Scientist: This site offers a largely greasy strand and a helix of mixed polarity. How does a binder cover that carbon while satisfying the polar groups around it? The target is a family 4 glycosyltransferase from Methanosarcinales, possibly just one domain: MRILMLNYEYPPLGGGGSNACKYILKEFAKKNLEVDLVTSSSVNTFETEKMGSTISIYKLPVNKKDIHYWTQREIITYSLKAHSFIKNITKFRGSCS

The starting nanobody is: DVQLVESGGGLVQAGGSLRVSCAASGRTSIILATGWFRQAPGKEREFVAAILSPYGGTYYADSVKGRFTISRDSAKNTVYLQMNSLKPEDTAVYYCAAGKQLIIIDSKLYFAAKYWGQGTQVTVSS

Structure prediction before any mutation:
Amino acid sequence: MRILMLNYEYPPLGGGGSNACKYILKEFAKKNLEVDLVTSSSVNTFETEKMGSTISIYKLPVNKKDIHYWTQREIITYSLKAHSFIKNITKFRGSCS
Amino acid sequence: DVQLVESGGGLVQAGGSLRVSCAASGRTSIILATGWFRQAPGKEREFVAAILSPYGGTYYADSVKGRFTISRDSAKNTVYLQMNSLKPEDTAVYYCAAGKQLIIIDSKLYFAAKYWGQGTQVTVSS
């Protein structure tokens, strides 16, 4: 079973909702569930993070100006980049299967 | 800070069609996904369909694929669910939901909705 999560907020971006996302990922990691999270980068470059052996976090640049406020343009940028990224996600997992 | 209002529910015969609408107001710029859930009497609420912001994709429950179409009019902040080839088992209260997170497991969508509408009744008679 492989889980794909889309959430444009992940710490340090956002507030309570982004903290809930991190908590959920920690619970998935405890259960050894394979998860890809596609979220946004706070530093406006593509970044990756691992959590345990089964969680991969992909942080897409969205031209973020303020880590606590989201504009409609930033969310649309995320949506476009996430859609494109999901088509190519196997490249980043190193898997042909 | 986001309000969702459904409309367009009603009574329709099996094989018929109906379109329900979800008008969003308030701070809608923070929403990544808008979708539909339904709840039949005595059953748990189940996912029907979702659409990402204007440039993302659409997702459907297996039970409605090919029969239902979700779409958006961004100028009106309104999401539509066109329901064709309706069956008595589609009878339910249909809820509009919106959120900032989408979860997909083996092509099934699990939607962590934060904002909910009041629901609109769809009744499909045999």

Colleague: Its CDR3 pairs backbone to backbone with the target's Leu4 and Leu6, while CDR1 and CDR2 reach the helix. Numbering is sequential along each chain, with no antibody scheme. All structures and binding effects here are predictions, not laboratory measurements.

Scientist: Substitutions are in the nanobody, and each mutant is compared with its parent, the best design so far. What does Ile105Tyr do?

Colleague: It is predicted to be neutral. This CDR3 position lies against the target's Met1 and Ile3 with either side chain. The binder's Ser53 gains a backbone hydrogen bond to the target's Ser79, but the parent stays.

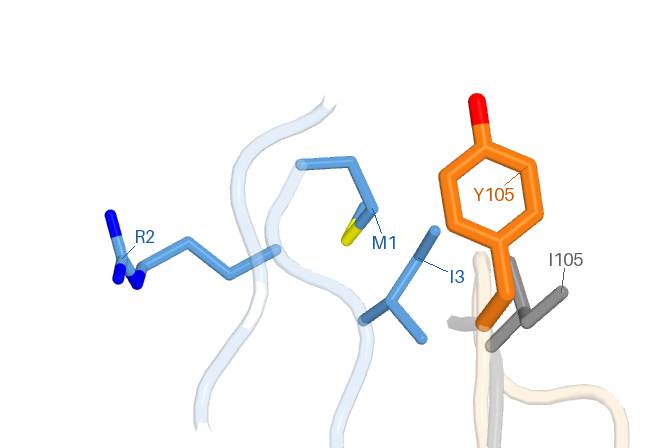
Ile105Tyr beside Met1, Arg2 and Ile3, with the old side chain gray, the new one orange and target residues blue. In every panel, a dashed line is a polar contact in that particular model; the text follows the consensus of the predictions, so the two can differ.

Scientist: And Ser53Val, in CDR2?

Colleague: It ranks about level. Serine hydrogen-bonds to the target's Ser79, and valine does so through the backbone, which suggests the binder's hydroxyl is dispensable.

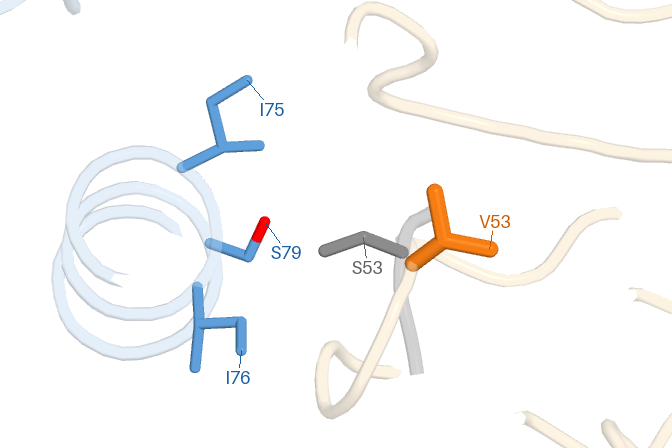
Ser53Val with the target's Ile75, Ile76 and Ser79.

Scientist: What about Lys100Arg, in CDR3?

Colleague: Computed binding hardly moves. Both cations form a salt bridge with the target's Glu9. Lysine rests against the target's Tyr8, whereas arginine hydrogen-bonds to it, apparently an even trade.

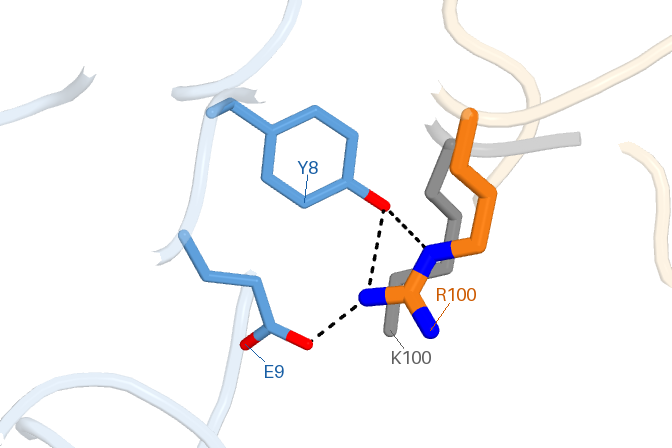
Lys100Arg near the target's Tyr8 and Glu9.

Scientist: How does Ile30Ser+Lys100Gly fare?

Colleague: It ranks worse, with no reliable placement on the target. In the parent, Ile30 of CDR1 makes a backbone hydrogen bond to the target's Tyr8, and Lys100 meets Tyr8 and Glu9. Shrinking both may leave that loop unsupported, but neither substitution can be singled out.

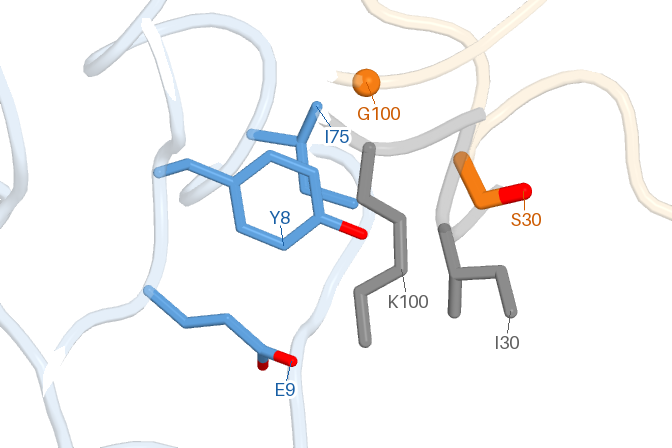
Ile30Ser+Lys100Gly with the target's Tyr8, Glu9 and Ile75.

Scientist: Ile104Thr?

Colleague: Computed binding goes down, and the pose becomes uncertain. Ile104 pairs with the backbone of the target's Leu4 and also packs against that residue. Threonine keeps the branching but is smaller and polar, so the pairing probably needs hydrophobic support.

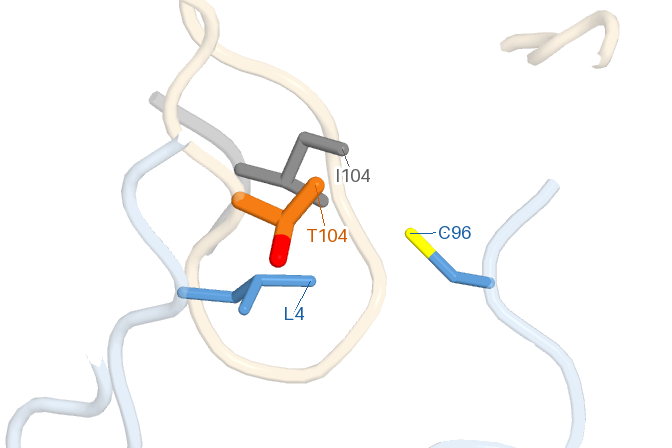
Ile104Thr with the target's Leu4 and Cys96.

Scientist: What happens with Ser29Phe+Lys100Asn?

Colleague: It ranks better and becomes the parent. In CDR1, Ser29 touches only the target's Gln72, while phenylalanine spreads over Thr71, Gln72 and Ile75. Asn100 gives up the salt bridge, but both hydrogen-bonds to the target's Tyr8 and lies against it.

The pose shifts too. The binder's Ile30 reaches Ile75, its Ile103 reaches Phe28, and its Tyr55 trades Leu80 for His83. Its Gln101 and Asp106 lose their packing with Asn7 and Met1, respectively. Burying more helix surface plausibly helps, although the two substitutions cannot be credited separately.

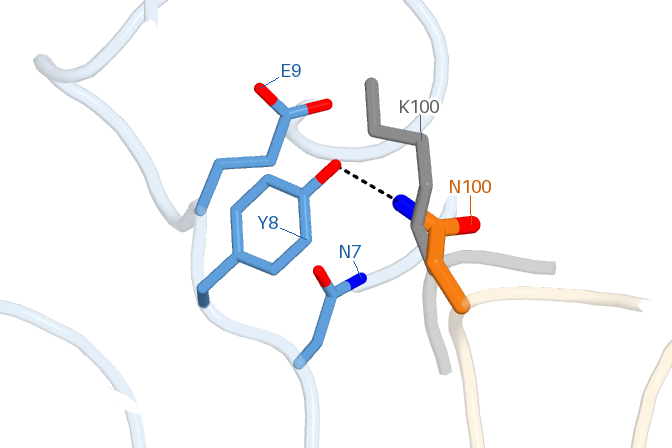
Lys100Asn with the target's Asn7, Tyr8 and Glu9.

Scientist: And Phe29Ser+Asn100Met?

Colleague: That is inferior by the score, and no dependable pose emerges. It removes both the ring covering the target's Thr71, Gln72 and Ile75 and the amide bonded to its Tyr8. Either loss could matter.

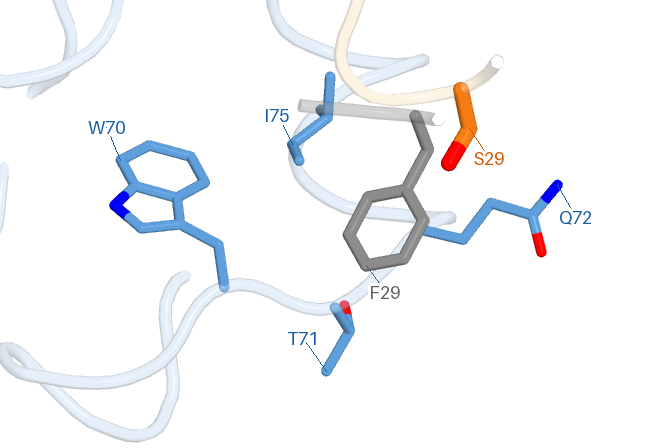
Phe29Ser with the target's Trp70, Thr71, Gln72 and Ile75.

Scientist: What of Phe29Ile+Leu32Ser?

Colleague: It ranks far lower, without a trustworthy pose. The parent's Phe29 covers the start of the helix, and its Leu32 sits against the target's Tyr8 and Tyr78. CDR1 probably loses too much nonpolar surface, though each substitution's share is unknown.

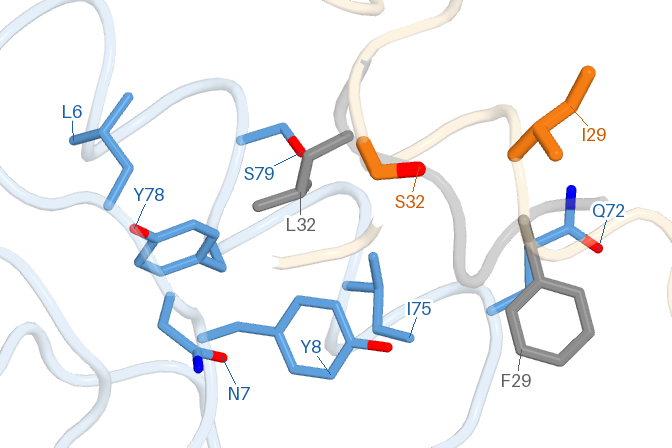
Phe29Ile+Leu32Ser laid onto the parent's pose, with target residues including Tyr8, Gln72, Ile75 and Tyr78.

Scientist: How about Ile30Arg?

Colleague: It is predicted to be deleterious, and the complex is poorly defined. Besides its backbone bond to the target's Tyr8, Ile30 contacts Ile75. A long, charged side chain is presumably a poor partner for that hydrocarbon.

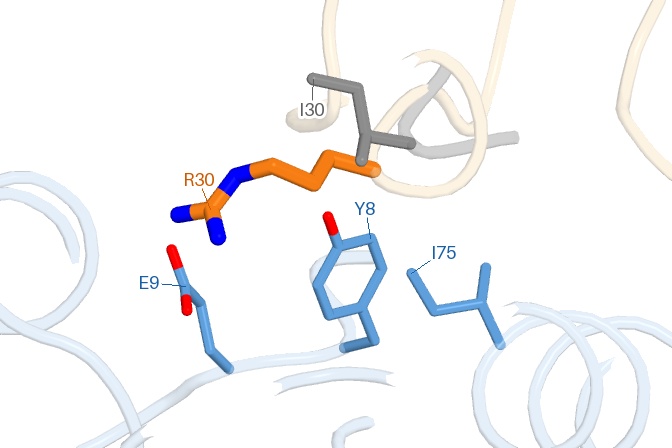
Ile30Arg near the target's Tyr8, Glu9 and Ile75.

Scientist: Ile30Val+Leu102Tyr?

Colleague: Computed binding drops sharply, leaving no convincing pose. Valine shortens the side chain that reaches the target's Ile75. Tyrosine replaces a leucine that both pairs with and nestles against the target's Leu6. A ring might crowd that pairing, but the valine could also contribute.

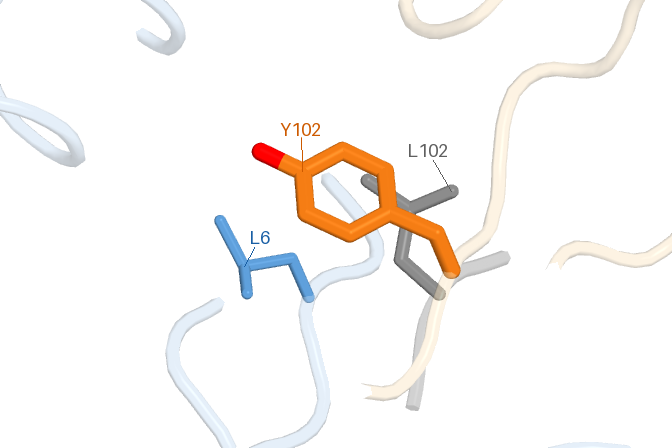
Leu102Tyr beside the target's Leu6.

Scientist: What does Ser53Gln do?

Colleague: Its rank is essentially unchanged, so the parent stays. Ser53 by now only grazes the target's Ser79. Glutamine makes a backbone hydrogen bond there, while the binder's Ile103 loses touch with Phe28. As with valine, the side chain seems to matter little.

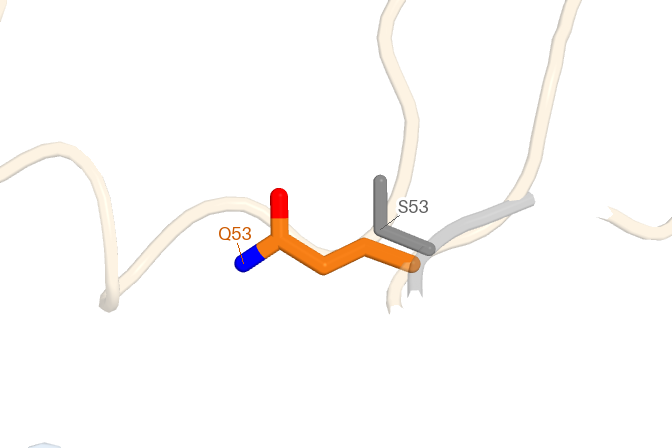
Ser53Gln, with no target residue close enough to be drawn.

Scientist: And Asn100Leu+Leu102Phe?

Colleague: It is far inferior by the score, with an unresolved binding mode. The amide bonded to the target's Tyr8 disappears, and a ring replaces the leucine against its Leu6. This pair alone cannot tell us which matters.

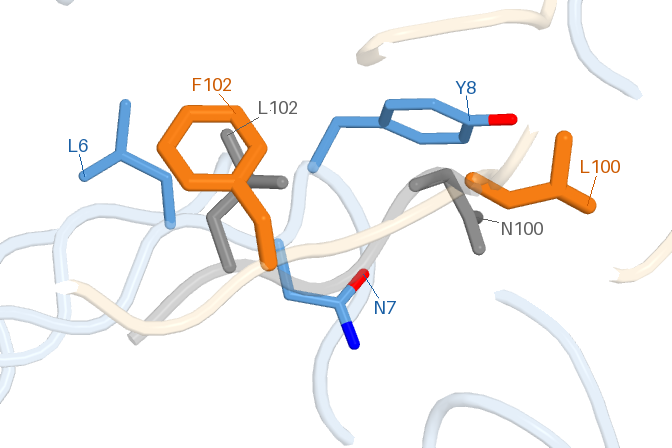
Asn100Leu+Leu102Phe with the target's Leu6, Asn7 and Tyr8.

Scientist: Then Asn100Leu by itself?

Colleague: It also ranks far worse and has no reliable pose. This substitution is enough for a large loss, so the previous mutant says little about Phe102. Leucine is close to asparagine in shape, but its side chain cannot hydrogen-bond to the target's Tyr8. Since lysine and arginine are accommodated in the starting design, I infer that this position needs a polar end.

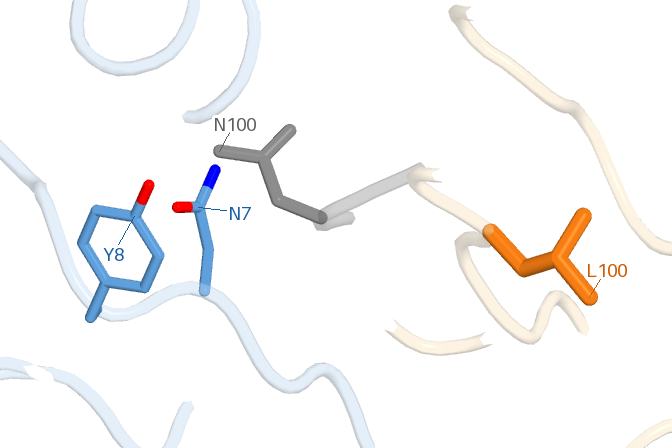
Asn100Leu laid onto the parent's pose, with the target's Asn7 and Tyr8.

Scientist: What about Pro54Ile, in CDR2?

Colleague: It ranks far higher and becomes the parent. Proline rests on the target's Ser79, while isoleucine reaches Leu6 in the strand and His83 in the helix. The binder's Asn100 gains a hydrogen bond to Asn7, though its Ile103 leaves Phe28. Isoleucine may fill the space between strand and helix better, and removing proline's ring may let the loop settle.

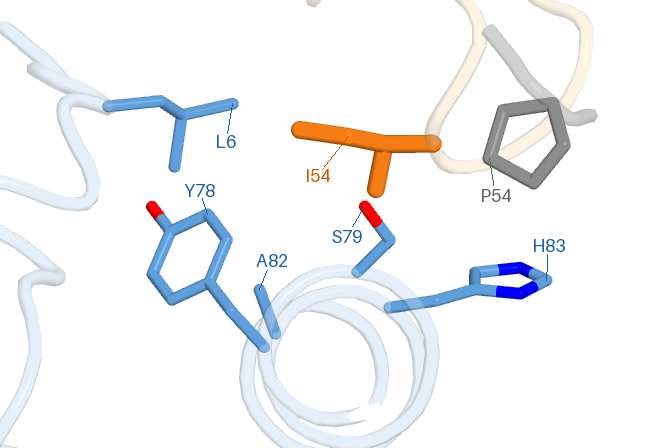
Pro54Ile, with the old binder laid onto the new pose, near the target's Leu6, Tyr78, Ser79, Ala82 and His83.

Scientist: How does Ile105Tyr fare in this parent?

Colleague: Here it is predicted to be beneficial, and it is carried forward. Tyrosine again keeps isoleucine's partners, the target's Met1 and Ile3. The binder's Asp106 regains Met1, while its Ile54 loses Leu6. These contacts do not clearly explain the gain, but a substitution's value evidently can depend on the rest of the binder.

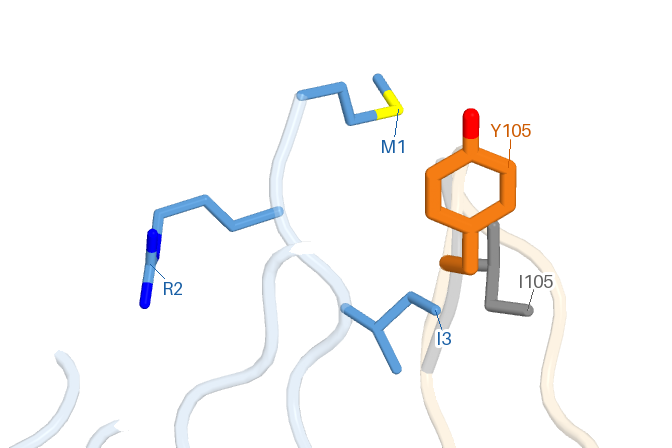
Ile105Tyr with the target's Met1, Arg2 and Ile3.

Scientist: And Ile104Arg?

Colleague: Computed binding goes down steeply. Yet arginine keeps both the backbone pairing and the packing with the target's Leu4, and the binder's Gln101 gains contact with Asn7, so lost contacts do not account for it. Taken with threonine, it suggests a cost to placing polar or charged groups on this greasy patch.

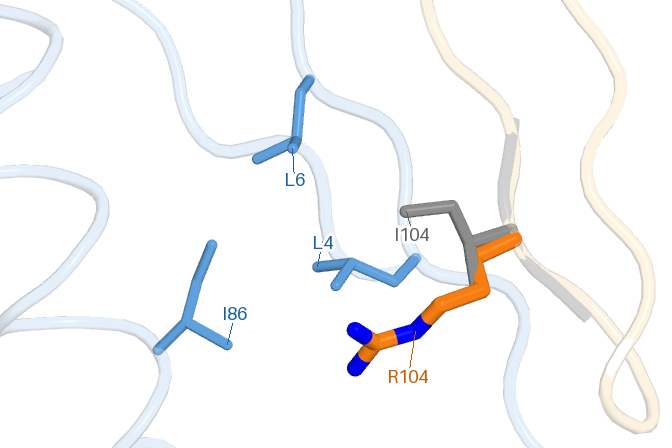
Ile104Arg with the target's Leu4, Leu6 and Ile86.

Scientist: Which design is best overall?

Colleague: The one carrying Ser29Phe+Pro54Ile+Lys100Asn+Ile105Tyr, which ranks far better than the start and has a confidently predicted interface. Its sequence is: DVQLVESGGGLVQAGGSLRVSCAASGRTFIILATGWFRQAPGKEREFVAAILSIYGGTYYADSVKGRFTISRDSAKNTVYLQMNSLKPEDTAVYYCAAGNQLIIYDSKLYFAAKYWGQGTQVTVSS

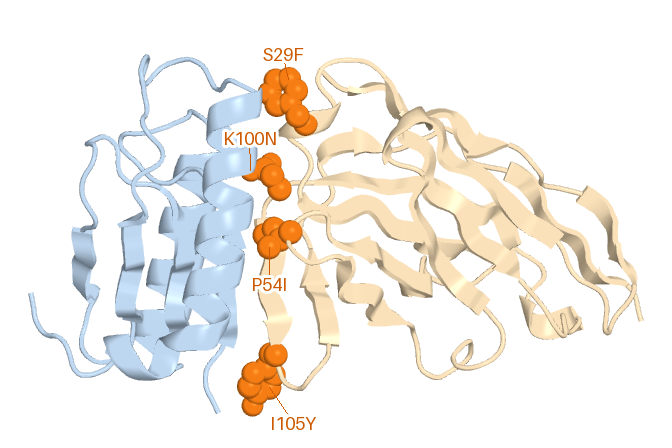
The whole final complex, with the target pale blue, the binder pale orange and side chains that differ from the start as orange spheres.

Scientist: So what does this target want from a binder?

Colleague: The predictions favor a CDR3 paired with the target's strand and backed by hydrophobic side chains: Leu102 on Leu6, Ile103 on Met5 and Ile104 on Leu4. Tyr105 suits Met1 and Ile3 once the other substitutions are present. Position 100 is best kept polar, with asparagine bonding to the target's Asn7 and lying against Tyr8; a salt bridge to Glu9 appears optional.

Along the helix they favor nonpolar cover, with the binder's Phe29 and Ile30 on Ile75, and its Ile54 on Ser79 and His83, the largest gain from a single substitution. Position 53 tolerates variety. They disfavor threonine or arginine at 104, arginine at 30 and leucine at 100. Serine at 32 and rings at 102 are suspect too, but appear only alongside other substitutions.